The chemical problem at this site is that greasy and charged side chains lie close together. Tyrosines, a leucine and an isoleucine share the surface with carboxylates, histidines and an arginine, many of them on loops, so a binder has to cover nonpolar surface while finding partners for the polar groups it strips of water. The target is a 3-keto-disaccharide hydrolase domain-containing protein from Acidobacteriota, and the binder is a nanobody. Nothing here is measured experimentally; both the structures and the effects on binding are computational predictions.

The target sequence, possibly one domain of the protein: MYKIAIALLLTLPFGFAADEAGFTPLFDGKTLNGWKLVGGHGPGYVVQEGKIVCPADGGGNLFTEKEFGNFAFRFEFKLTPGANNGIGIRAPYEGDAAYQGMEIQILDDGDKVYQGKIRPEQYHGSVYDVIPARTGYRKPVGEWNEEEIVADGRRIKVTLNGVIILDADLSIVKEPQVLAHHPGLARTAGHIGFLGHGSLVEFRNIRVKPLP

The starting nanobody: QVQLVESGGGLVQAGGSLRLSCAASGSDFRSLAMGWYRQAPGKQRELVAAIGNMGDTNYADSVKGRFTISRGNAKNTVYLQMNSLSVEDTAVYYCAAGPVSRAEYLRKTEYVDYWGQGTQVTVSS

Predicted starting complex, target first:
């Protein structure tokens, strides 16, 4: 029976492409339809050449209008020197998304402006102020990075440029002061967003897969 | 509970400098943004400067280039260096802190959970 041979010829091209099954775009490449700016100033976020851009003189929190439960979220980002942004997840619109939801850090953490000044749980890919990520896997400033964030029940997994840099169960967080300052760790749903911090950061190829 | 204690206020001639300090006690402060507000007689309390827990800063336009906020090594002390003072800087200066990560959130007083008792700064001409 030769059906197995046909499957091998059709399903294993030698090119490398991420498995995009079940992912749908959150950004149409042209507009911010489906996004809400909260606490914006200056130009806010702008769309340029198929990218969502947080300008240095703009920002705020740019959230999806839809809320998500469990999900896989994929995007590309490009940093400028010392740039800081973040991915809010399971976040409400109001308040500091790092605490009222969660923030997966977006940071040029190799910049000398941060040397000796930040803790491990503030480096790129961390659950901000809670769980540190592995370091050393960002592309240089000015180059595009590819990231996936999975939020599946109590599991948070961050993959940067093909490397799992964080894979943690939020239930391991037991310190009473951390839990008191991070009520968002208990949330099961909310918005996904870009958290502006006065730096030029560019995003593209933004898509999501809801998980059961 | 967090308690904030200011010091360094006083009388200074126009063109002079002062350095304010604020020490926090009680709780772990690494999750707090800290800063300074001021209130002149008959005026609303206004932001002067704030600093987040990663060293990000936010300044009122009226003090940019003249005032510098910084944070001590243990992150439980914040300093305000005030240079080129004018009579318009006369106010009670309040240390402020909130359970937010970034200086920009302290632009709004509803994000400030903790206030100091205030320290008077008087600039004479």
């Amino acid at each position: 029976m030769y059906k197995i041979a046909i499957a091998l010829l059709l399903t294993l091209p030698f090119g490398f492409a991420a498995d995009e099954a079940g992912f749908t775009p959150l950004f149409d490449g042209k507009t911010l339809n489906g996004w809400k700016l909260v606490g914006g100033h200056g130009p806010g976020y702008v769309v340029q050449e198929g990218k969502i851009v947080c300008p240095a003189d703009g920002g705020g929190n740019l959230f999806t209008e839809k809320e998500f439960g469990n999900f896989a979220f994929r995007f590309e980002f490009k940093l400028t020197p010392g740039a800081n942004n973040g991915i809010g997840i399971r976040a409400p619109y109001e308040g500091d998304a790092a605490y009222q939801g969660m923030e997966i850090q977006i940071l040029d953490d190799g910049d000398k402006v941060y040397q000796g000044k930040i803790r491990p749980e503030q480096y790129h890919g961390s659950v901000y102020d809670v769980i540190p990520a592995r370091t050393g896997y960002r592309k240089p400033v000015g180059e595009w990075n590819e990231e996936e964030i999975v939020a599946d029940g109590r599991r948070i997994k961050v993959t940067l440029n093909g490397v799992i840099i964080l894979d943690a169960d939020l239930s391991i967080v037991k310190e009473p002061q951390v839990l008191a300052h991070h009520p968002g760790l208990a949330r099961t749903a909310g918005h996904i967003g870009f958290l502006g911090h006065g730096s030029l950061v560019e995003f593209r190829n933004i898509r999501v897969k809801p998980l059961p | 509970q967090v308690q904030l204690v200011e010091s360094g206020g006083g009388l200074v001639q126009a063109g002079g400098s002062l350095r304010l300090s604020c020490a926090a006690s009680g709780s772990d402060f690494r999750s707090l943004a800290m800063g300074w507000y001021r209130q002149a007689p008959g005026k609303q309390r206004e932001l002067v400067a704030a600093i987040g827990n990663m060293g990000d800063t936010n300044y009122a336009d009226s003090v940019k280039g003249r005032f510098t906020i910084s944070r001590g090594n243990a992150k439980n002390t914040v300093y305000l260096q005030m240079n080129s003072l004018s009579v318009e800087d006369t106010a009670v200066y309040y240390c402020a802190a909130g359970p937010v990560s970034r200086a920009e959130y302290l632009r709004k007083t509803e994000y400030v959970d903790y206030w100091g008792q205030g320290t008077q700064v008087t600039v004479s001409s």

Numbering runs sequentially along each chain, with no antibody scheme. Each mutant is built on the current lead, meaning the best design so far, and compared with it. The starting nanobody holds that role first.

Begin with M54->Q in CDR2. The methionine nestles among target L107, Y114, I118, Q122 and Y128. The M54->Q mutant shows far poorer predicted binding, and no reliable bound arrangement emerges. Glutamine has about the same reach as methionine, so the likely trouble is polarity: an amide is costly to bury in a mostly hydrophobic pocket.

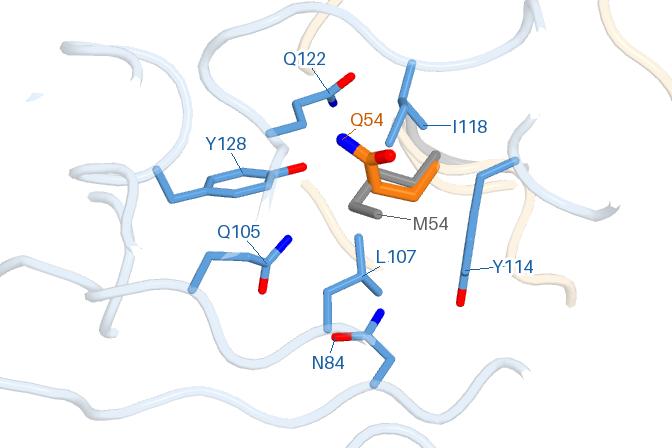
M54->Q overlaid on the lead's pose near target L107, Y114, I118 and Y128, with the old side chain gray, the new one orange and target residues blue. Here and below, any dashes link polar atoms that lie close in one sampled model; a bond that most other predictions lack is treated as absent in the text.

R102->Y replaces a CDR3 arginine that forms a salt bridge with target E103 and both rests against and hydrogen-bonds to target H197. This mutant is modelled as a severely compromised binder, with no dependable placement. Tyrosine could in principle stack on a histidine, but it probably cannot stand in for a flexible, positively charged hydrogen-bond donor.

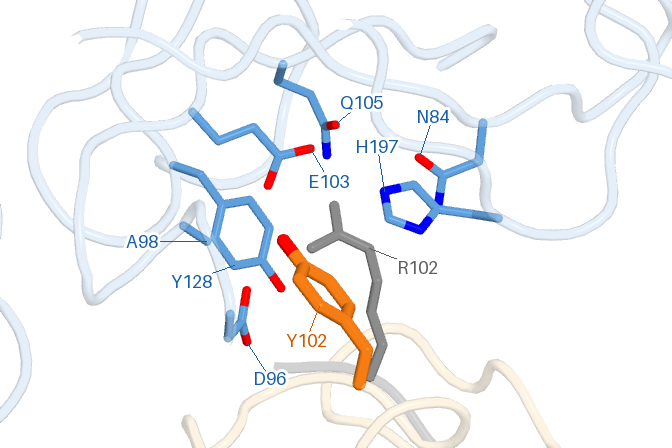
R102->Y overlaid on the lead's pose, with target D96, E103 and H197.

Next door is S101->R. The serine hydrogen-bonds to target D96 through both backbone and side chain, and lies against target Y99 and Y128. Once S101->R is in the sequence, affinity is expected to be much lower. The bound geometry is uncertain, but I suspect that arginine is too large for a spot where the loop runs so close to the target.

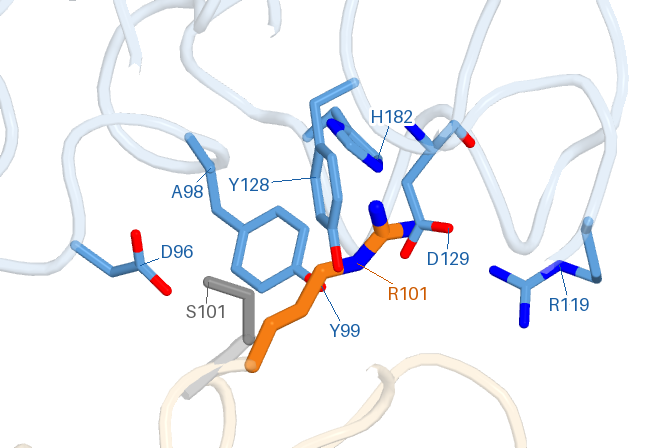
S101->R overlaid on the lead's pose, with target D96, Y99 and Y128.

Back in CDR2, N53->M changes an asparagine that hydrogen-bonds to target Y99, Y128 and D129. The mutant shows much poorer computed binding and no convincing docked structure. Methionine cannot reproduce the amide's hydrogen bonds, which presumably leaves those polar target groups covered but unsatisfied.

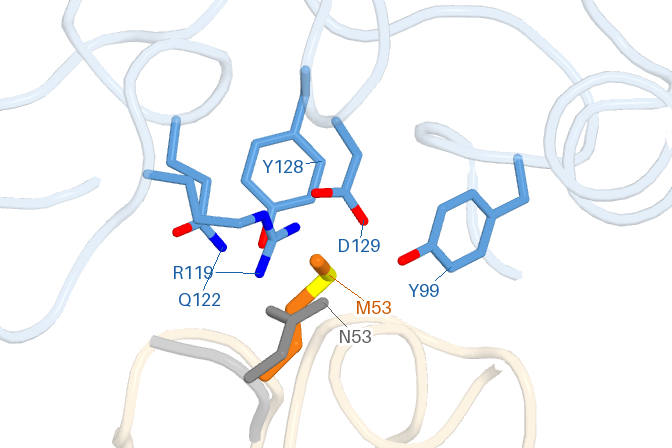
N53->M overlaid on the lead's pose, with target Y99, Y128 and D129.

P99->W and E104->S come together in CDR3. The proline only grazes target Y99, and the glutamate lightly brushes target H41, G196 and H197. The double mutant behaves in prediction as a badly compromised binder that cannot be placed with confidence. The indole may be too bulky, or the glutamate may help shape the loop, but the blame cannot be assigned to either substitution.

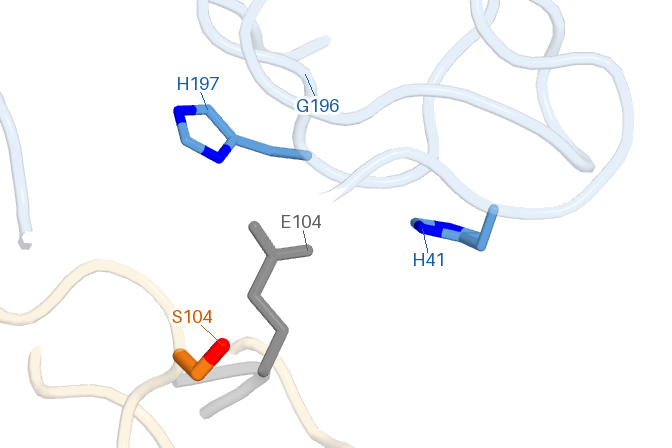
E104->S overlaid on the lead's pose, with target H41, G196 and H197.

R102->G takes away the side chain that reaches target E103 and H197. With glycine there, predicted affinity is far lower, and the complex is poorly defined. Since neither an aromatic ring nor an empty space serves, the arginine's own interactions probably matter. Glycine may also loosen the loop.

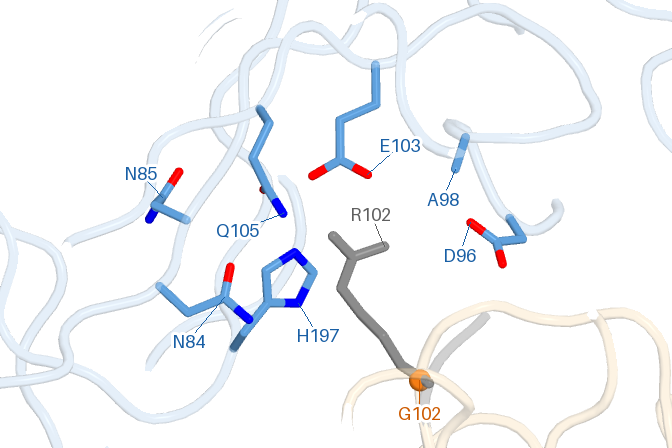
R102->G overlaid on the lead's pose, with target D96, E103 and H197.

M54->W is paired with Y105->H. The methionine occupies the pocket around target L107, Y114 and I118, while the CDR3 tyrosine hydrogen-bonds to target N61 and leans on target D96. This mutant shows far poorer modelled binding, with no trustworthy contacts to inspect. Tryptophan may overfill the pocket, although the shorter histidine could contribute too.

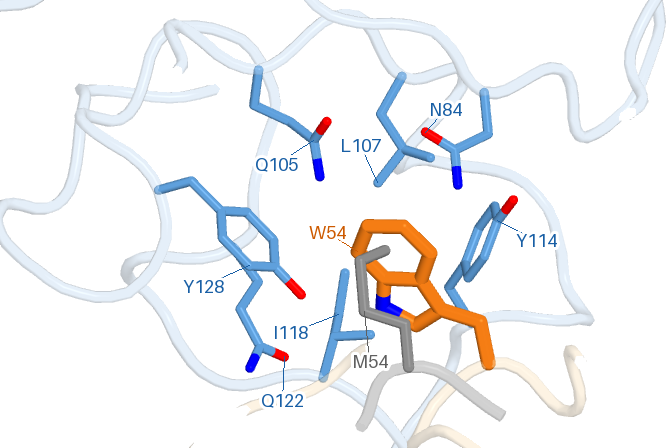
M54->W with target L107, Y114, I118 and Y128.

P99->Y, still on the starting sequence, changes the proline that skims target Y99. The mutant is predicted to be an improved binder and becomes the current lead. Binder Y99 lies against target Y99 and H181, so the ring plausibly covers surface that proline cannot reach. Elsewhere, binder R30 gains a backbone hydrogen bond to target R119 and its charge is no longer close to that arginine's, while binder S31 and N53 lose their hydrogen bonds to target Y99.

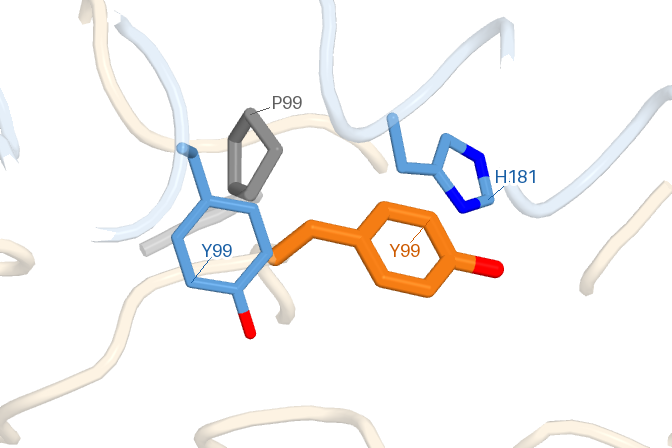
Binder P99->Y with target Y99 and H181.

Y111->F removes the hydroxyl from a CDR3 tyrosine that sits against target G95. Once it is in the sequence, computed affinity is essentially unchanged, and the current lead keeps its tyrosine. Phenylalanine makes the same contact, suggesting that the hydroxyl adds little. Among other small adjustments, binder N53 regains its hydrogen bond to target Y99, and binder Y105 loses its bond to target N61.

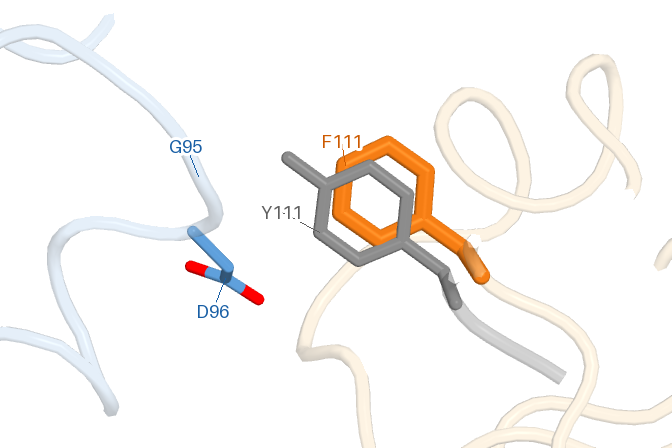
Y111->F with target G95 and D96.

D28->L in CDR1 is combined with Y99->Q. The aspartate is in marginal contact with target Q177 and H181, and the tyrosine rests on target Y99 and H181. The pair shows poorer predicted binding. Binder L28 just brushes target Q177, while binder Q99 keeps the contact with target H181 but no longer packs against target Y99. Losing the ring is a reasonable explanation, though an effect of the leucine cannot be excluded.

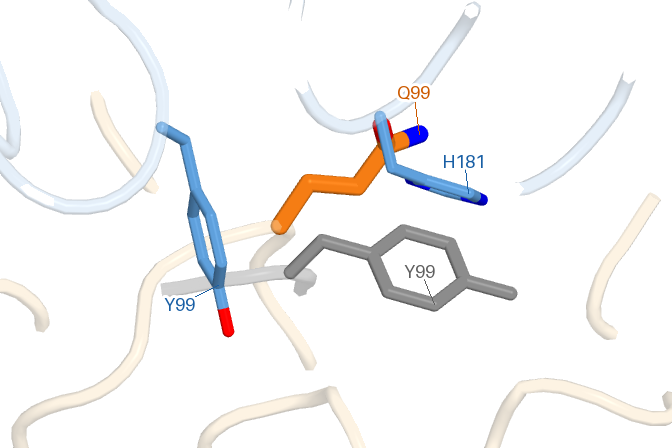
Binder Y99->Q with target Y99 and H181.

S101->N and R102->G alter neighbouring residues. In the current lead, the serine holds target D96 and touches Y128, while the arginine lies on target H197 and hydrogen-bonds to target N61 and the G196 backbone. This mutant is computed to be a severely compromised binder, with no settled pose. R102->G alone has a similar effect on the starting design, so this says little about the asparagine.

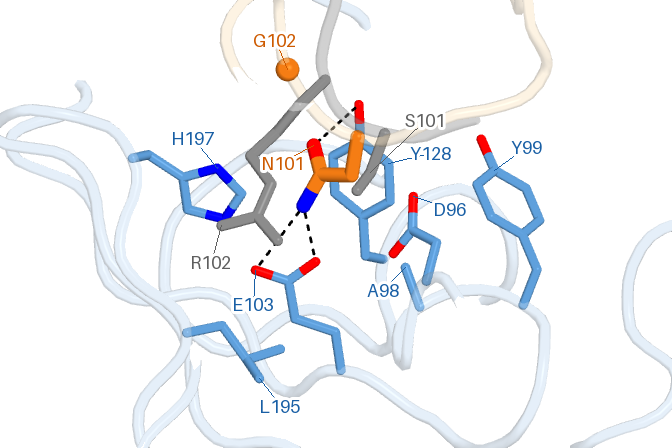
S101->N and R102->G with target D96, E103, Y128 and H197.

R30->E is then tried with S101->N. The CDR1 arginine uses its backbone to hydrogen-bond to target R119, and the serine grips target D96. With both substitutions in place, expected affinity is much lower, and no credible complex forms. An acid near target R119 looks sensible on paper, so I lean toward crowding at binder position 101, but neither substitution is tested alone.

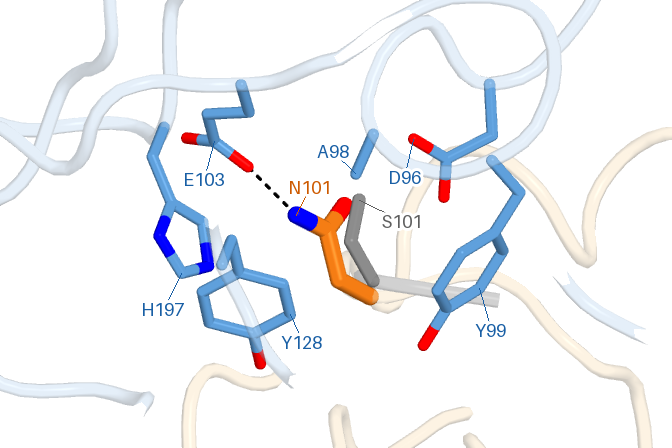
S101->N with target D96, Y99 and Y128.

V100->K puts a charge on a CDR3 position that only skirts target D96 and Y99. The V100->K mutant shows poorer modelled binding. Lysine barely engages those same residues and makes no salt bridge with the aspartate. The nanobody shifts, losing the bond from binder Y105 to target N61 and the contact of binder Y111 with target G95. Valine may therefore matter mostly for how the loop sits.

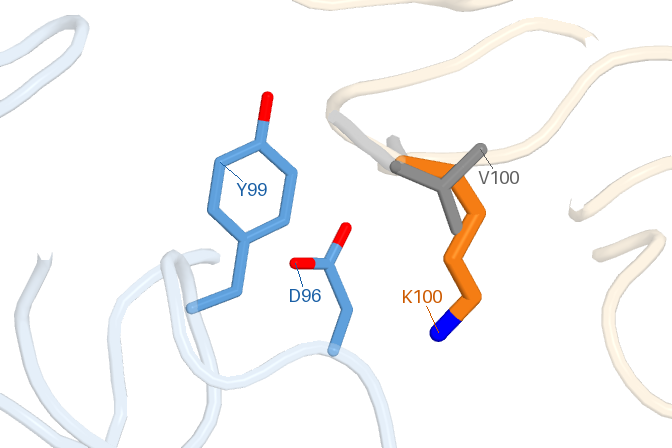
V100->K with target D96 and Y99.

S101->L places a hydrophobic side chain where the serine bonds to target D96 beside target Y128. The prediction is a heavily compromised binder whose position on the target is unresolved. Arginine, asparagine and leucine differ in chemistry but are all larger than serine, which fits a tight space that suits a small hydroxyl.

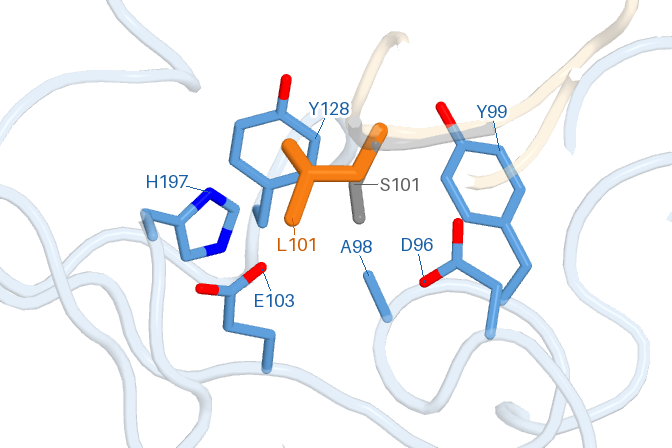
S101->L overlaid on the lead's pose, with target D96, Y99 and Y128.

S31->R lengthens a CDR1 residue that makes only glancing contact with target Y99, R119 and D129. Once S31->R is in the sequence, predicted affinity is much higher, and this mutant, which also carries P99->Y, becomes the current lead. The arginine forms salt bridges with target E121 and D129 and hydrogen-bonds to the D129 backbone. Reaching these acids apparently outweighs having binder R30 and R31 both close to the positive charge of target R119.

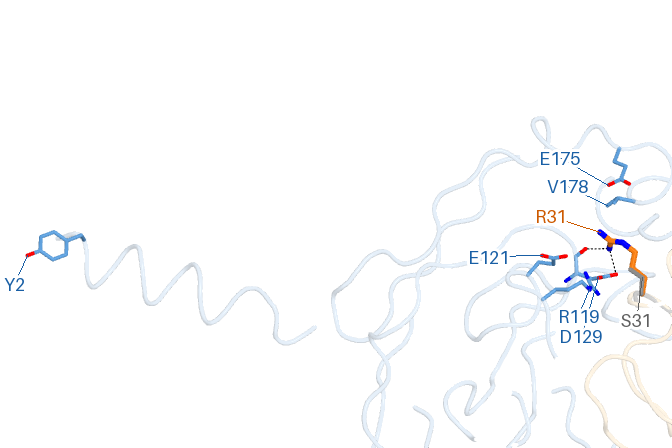
S31->R with target R119, E121 and D129.

Y99->V exchanges the binder tyrosine, which in this lead rests on target H181, for a small branched residue. The mutant shows poorer computed binding. Valine touches both target Y99 and H181, so the local contacts don't explain the drop. Farther off, binder R31 loses its salt bridge to target E121, and binder N53 trades target Q122 for Y99 and D129. The tyrosine may help seat the neighbouring loops.

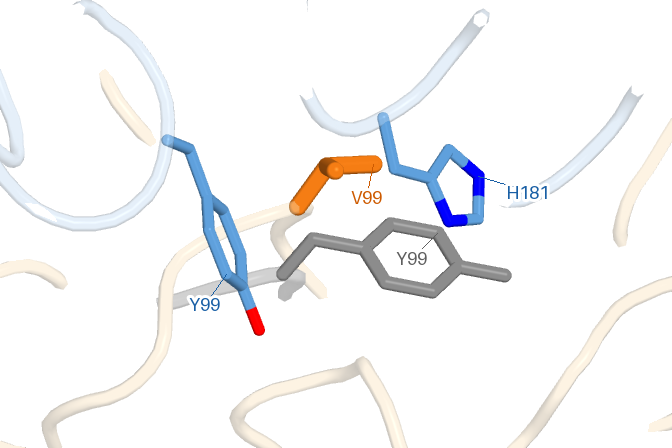
Binder Y99->V with target Y99 and H181.

N53->D comes with A103->P. The asparagine now hydrogen-bonds to target Q122 and Y128, and the CDR3 alanine has no lasting contact with the target. This mutant is modelled as an improved binder, and both substitutions pass into the current lead. Binder D53 keeps those hydrogen bonds and adds a salt bridge to target R119, although it sits near the like charge of target D129 and binder R31 lets go of target E121. Binder P103 makes no steady contact either, but might stiffen CDR3. Either substitution, or both, could account for the gain.

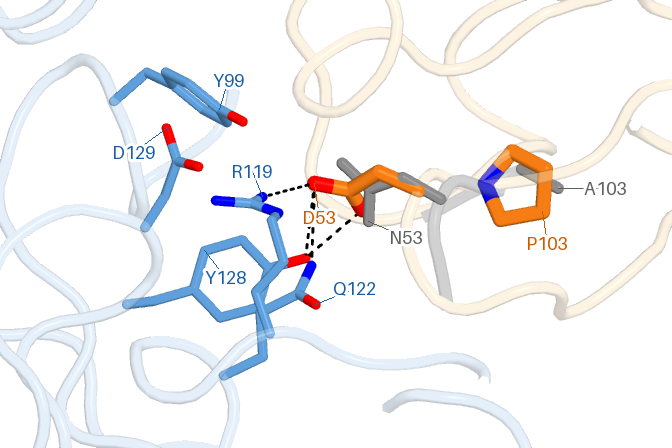
N53->D and A103->P with target R119, Q122, Y128 and D129.

R31->H is paired with Y99->R. The arginine engages both the carboxylate and the backbone of target D129, while the tyrosine lies against target Y99 and H181 and hydrogen-bonds to the latter. With this pair in the sequence, affinity is predicted to be far lower. Binder H31 still hydrogen-bonds to target D129, and binder R99 to target H181, but the salt bridge and ring packing are gone. Binder D53 also loses its links to target R119 and Q122. Hydrogen bonds alone seem a poor replacement, though each substitution's share is unknown.

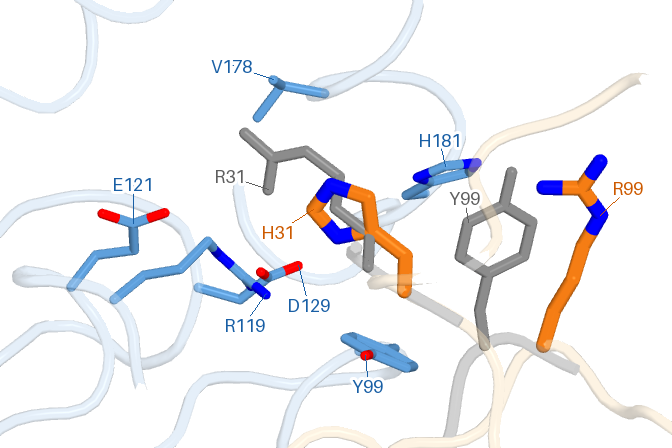
Binder R31->H and Y99->R with target Y99, R119, D129 and H181.

The best design overall carries S31->R, N53->D, P99->Y and A103->P. It is predicted to bind far better than the start, and its interface is modelled with confidence.

Its sequence: QVQLVESGGGLVQAGGSLRLSCAASGSDFRRLAMGWYRQAPGKQRELVAAIGDMGDTNYADSVKGRFTISRGNAKNTVYLQMNSLSVEDTAVYYCAAGYVSRPEYLRKTEYVDYWGQGTQVTVSS

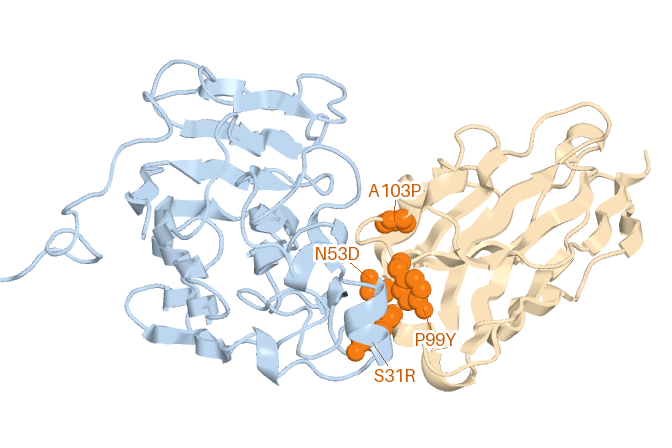
The whole final complex, with the target pale blue, the binder pale orange and the side chains that differ from the start as orange spheres.

The predictions favor an interface built around binder M54, S101 and R102. That means a flexible hydrophobic side chain in the pocket lined by target L107, Y114, I118 and Y128, a small hydroxyl at target D96, and an arginine beside target H197. Around that core, they favor a long cation at binder position 31 to reach target D129, and a tyrosine at binder position 99 against target Y99 and H181. Binder position 53 suits a short polar residue, with aspartate facing target R119 doing best, though it is only tested alongside P103. At binder position 111, tyrosine and phenylalanine serve about equally.

The same predictions argue against enlarging binder S101, replacing R102, making position 54 polar or position 53 greasy, and putting lysine at position 100. Tryptophan at binder position 54 or 99 is also suspect, but that evidence comes only from double mutants.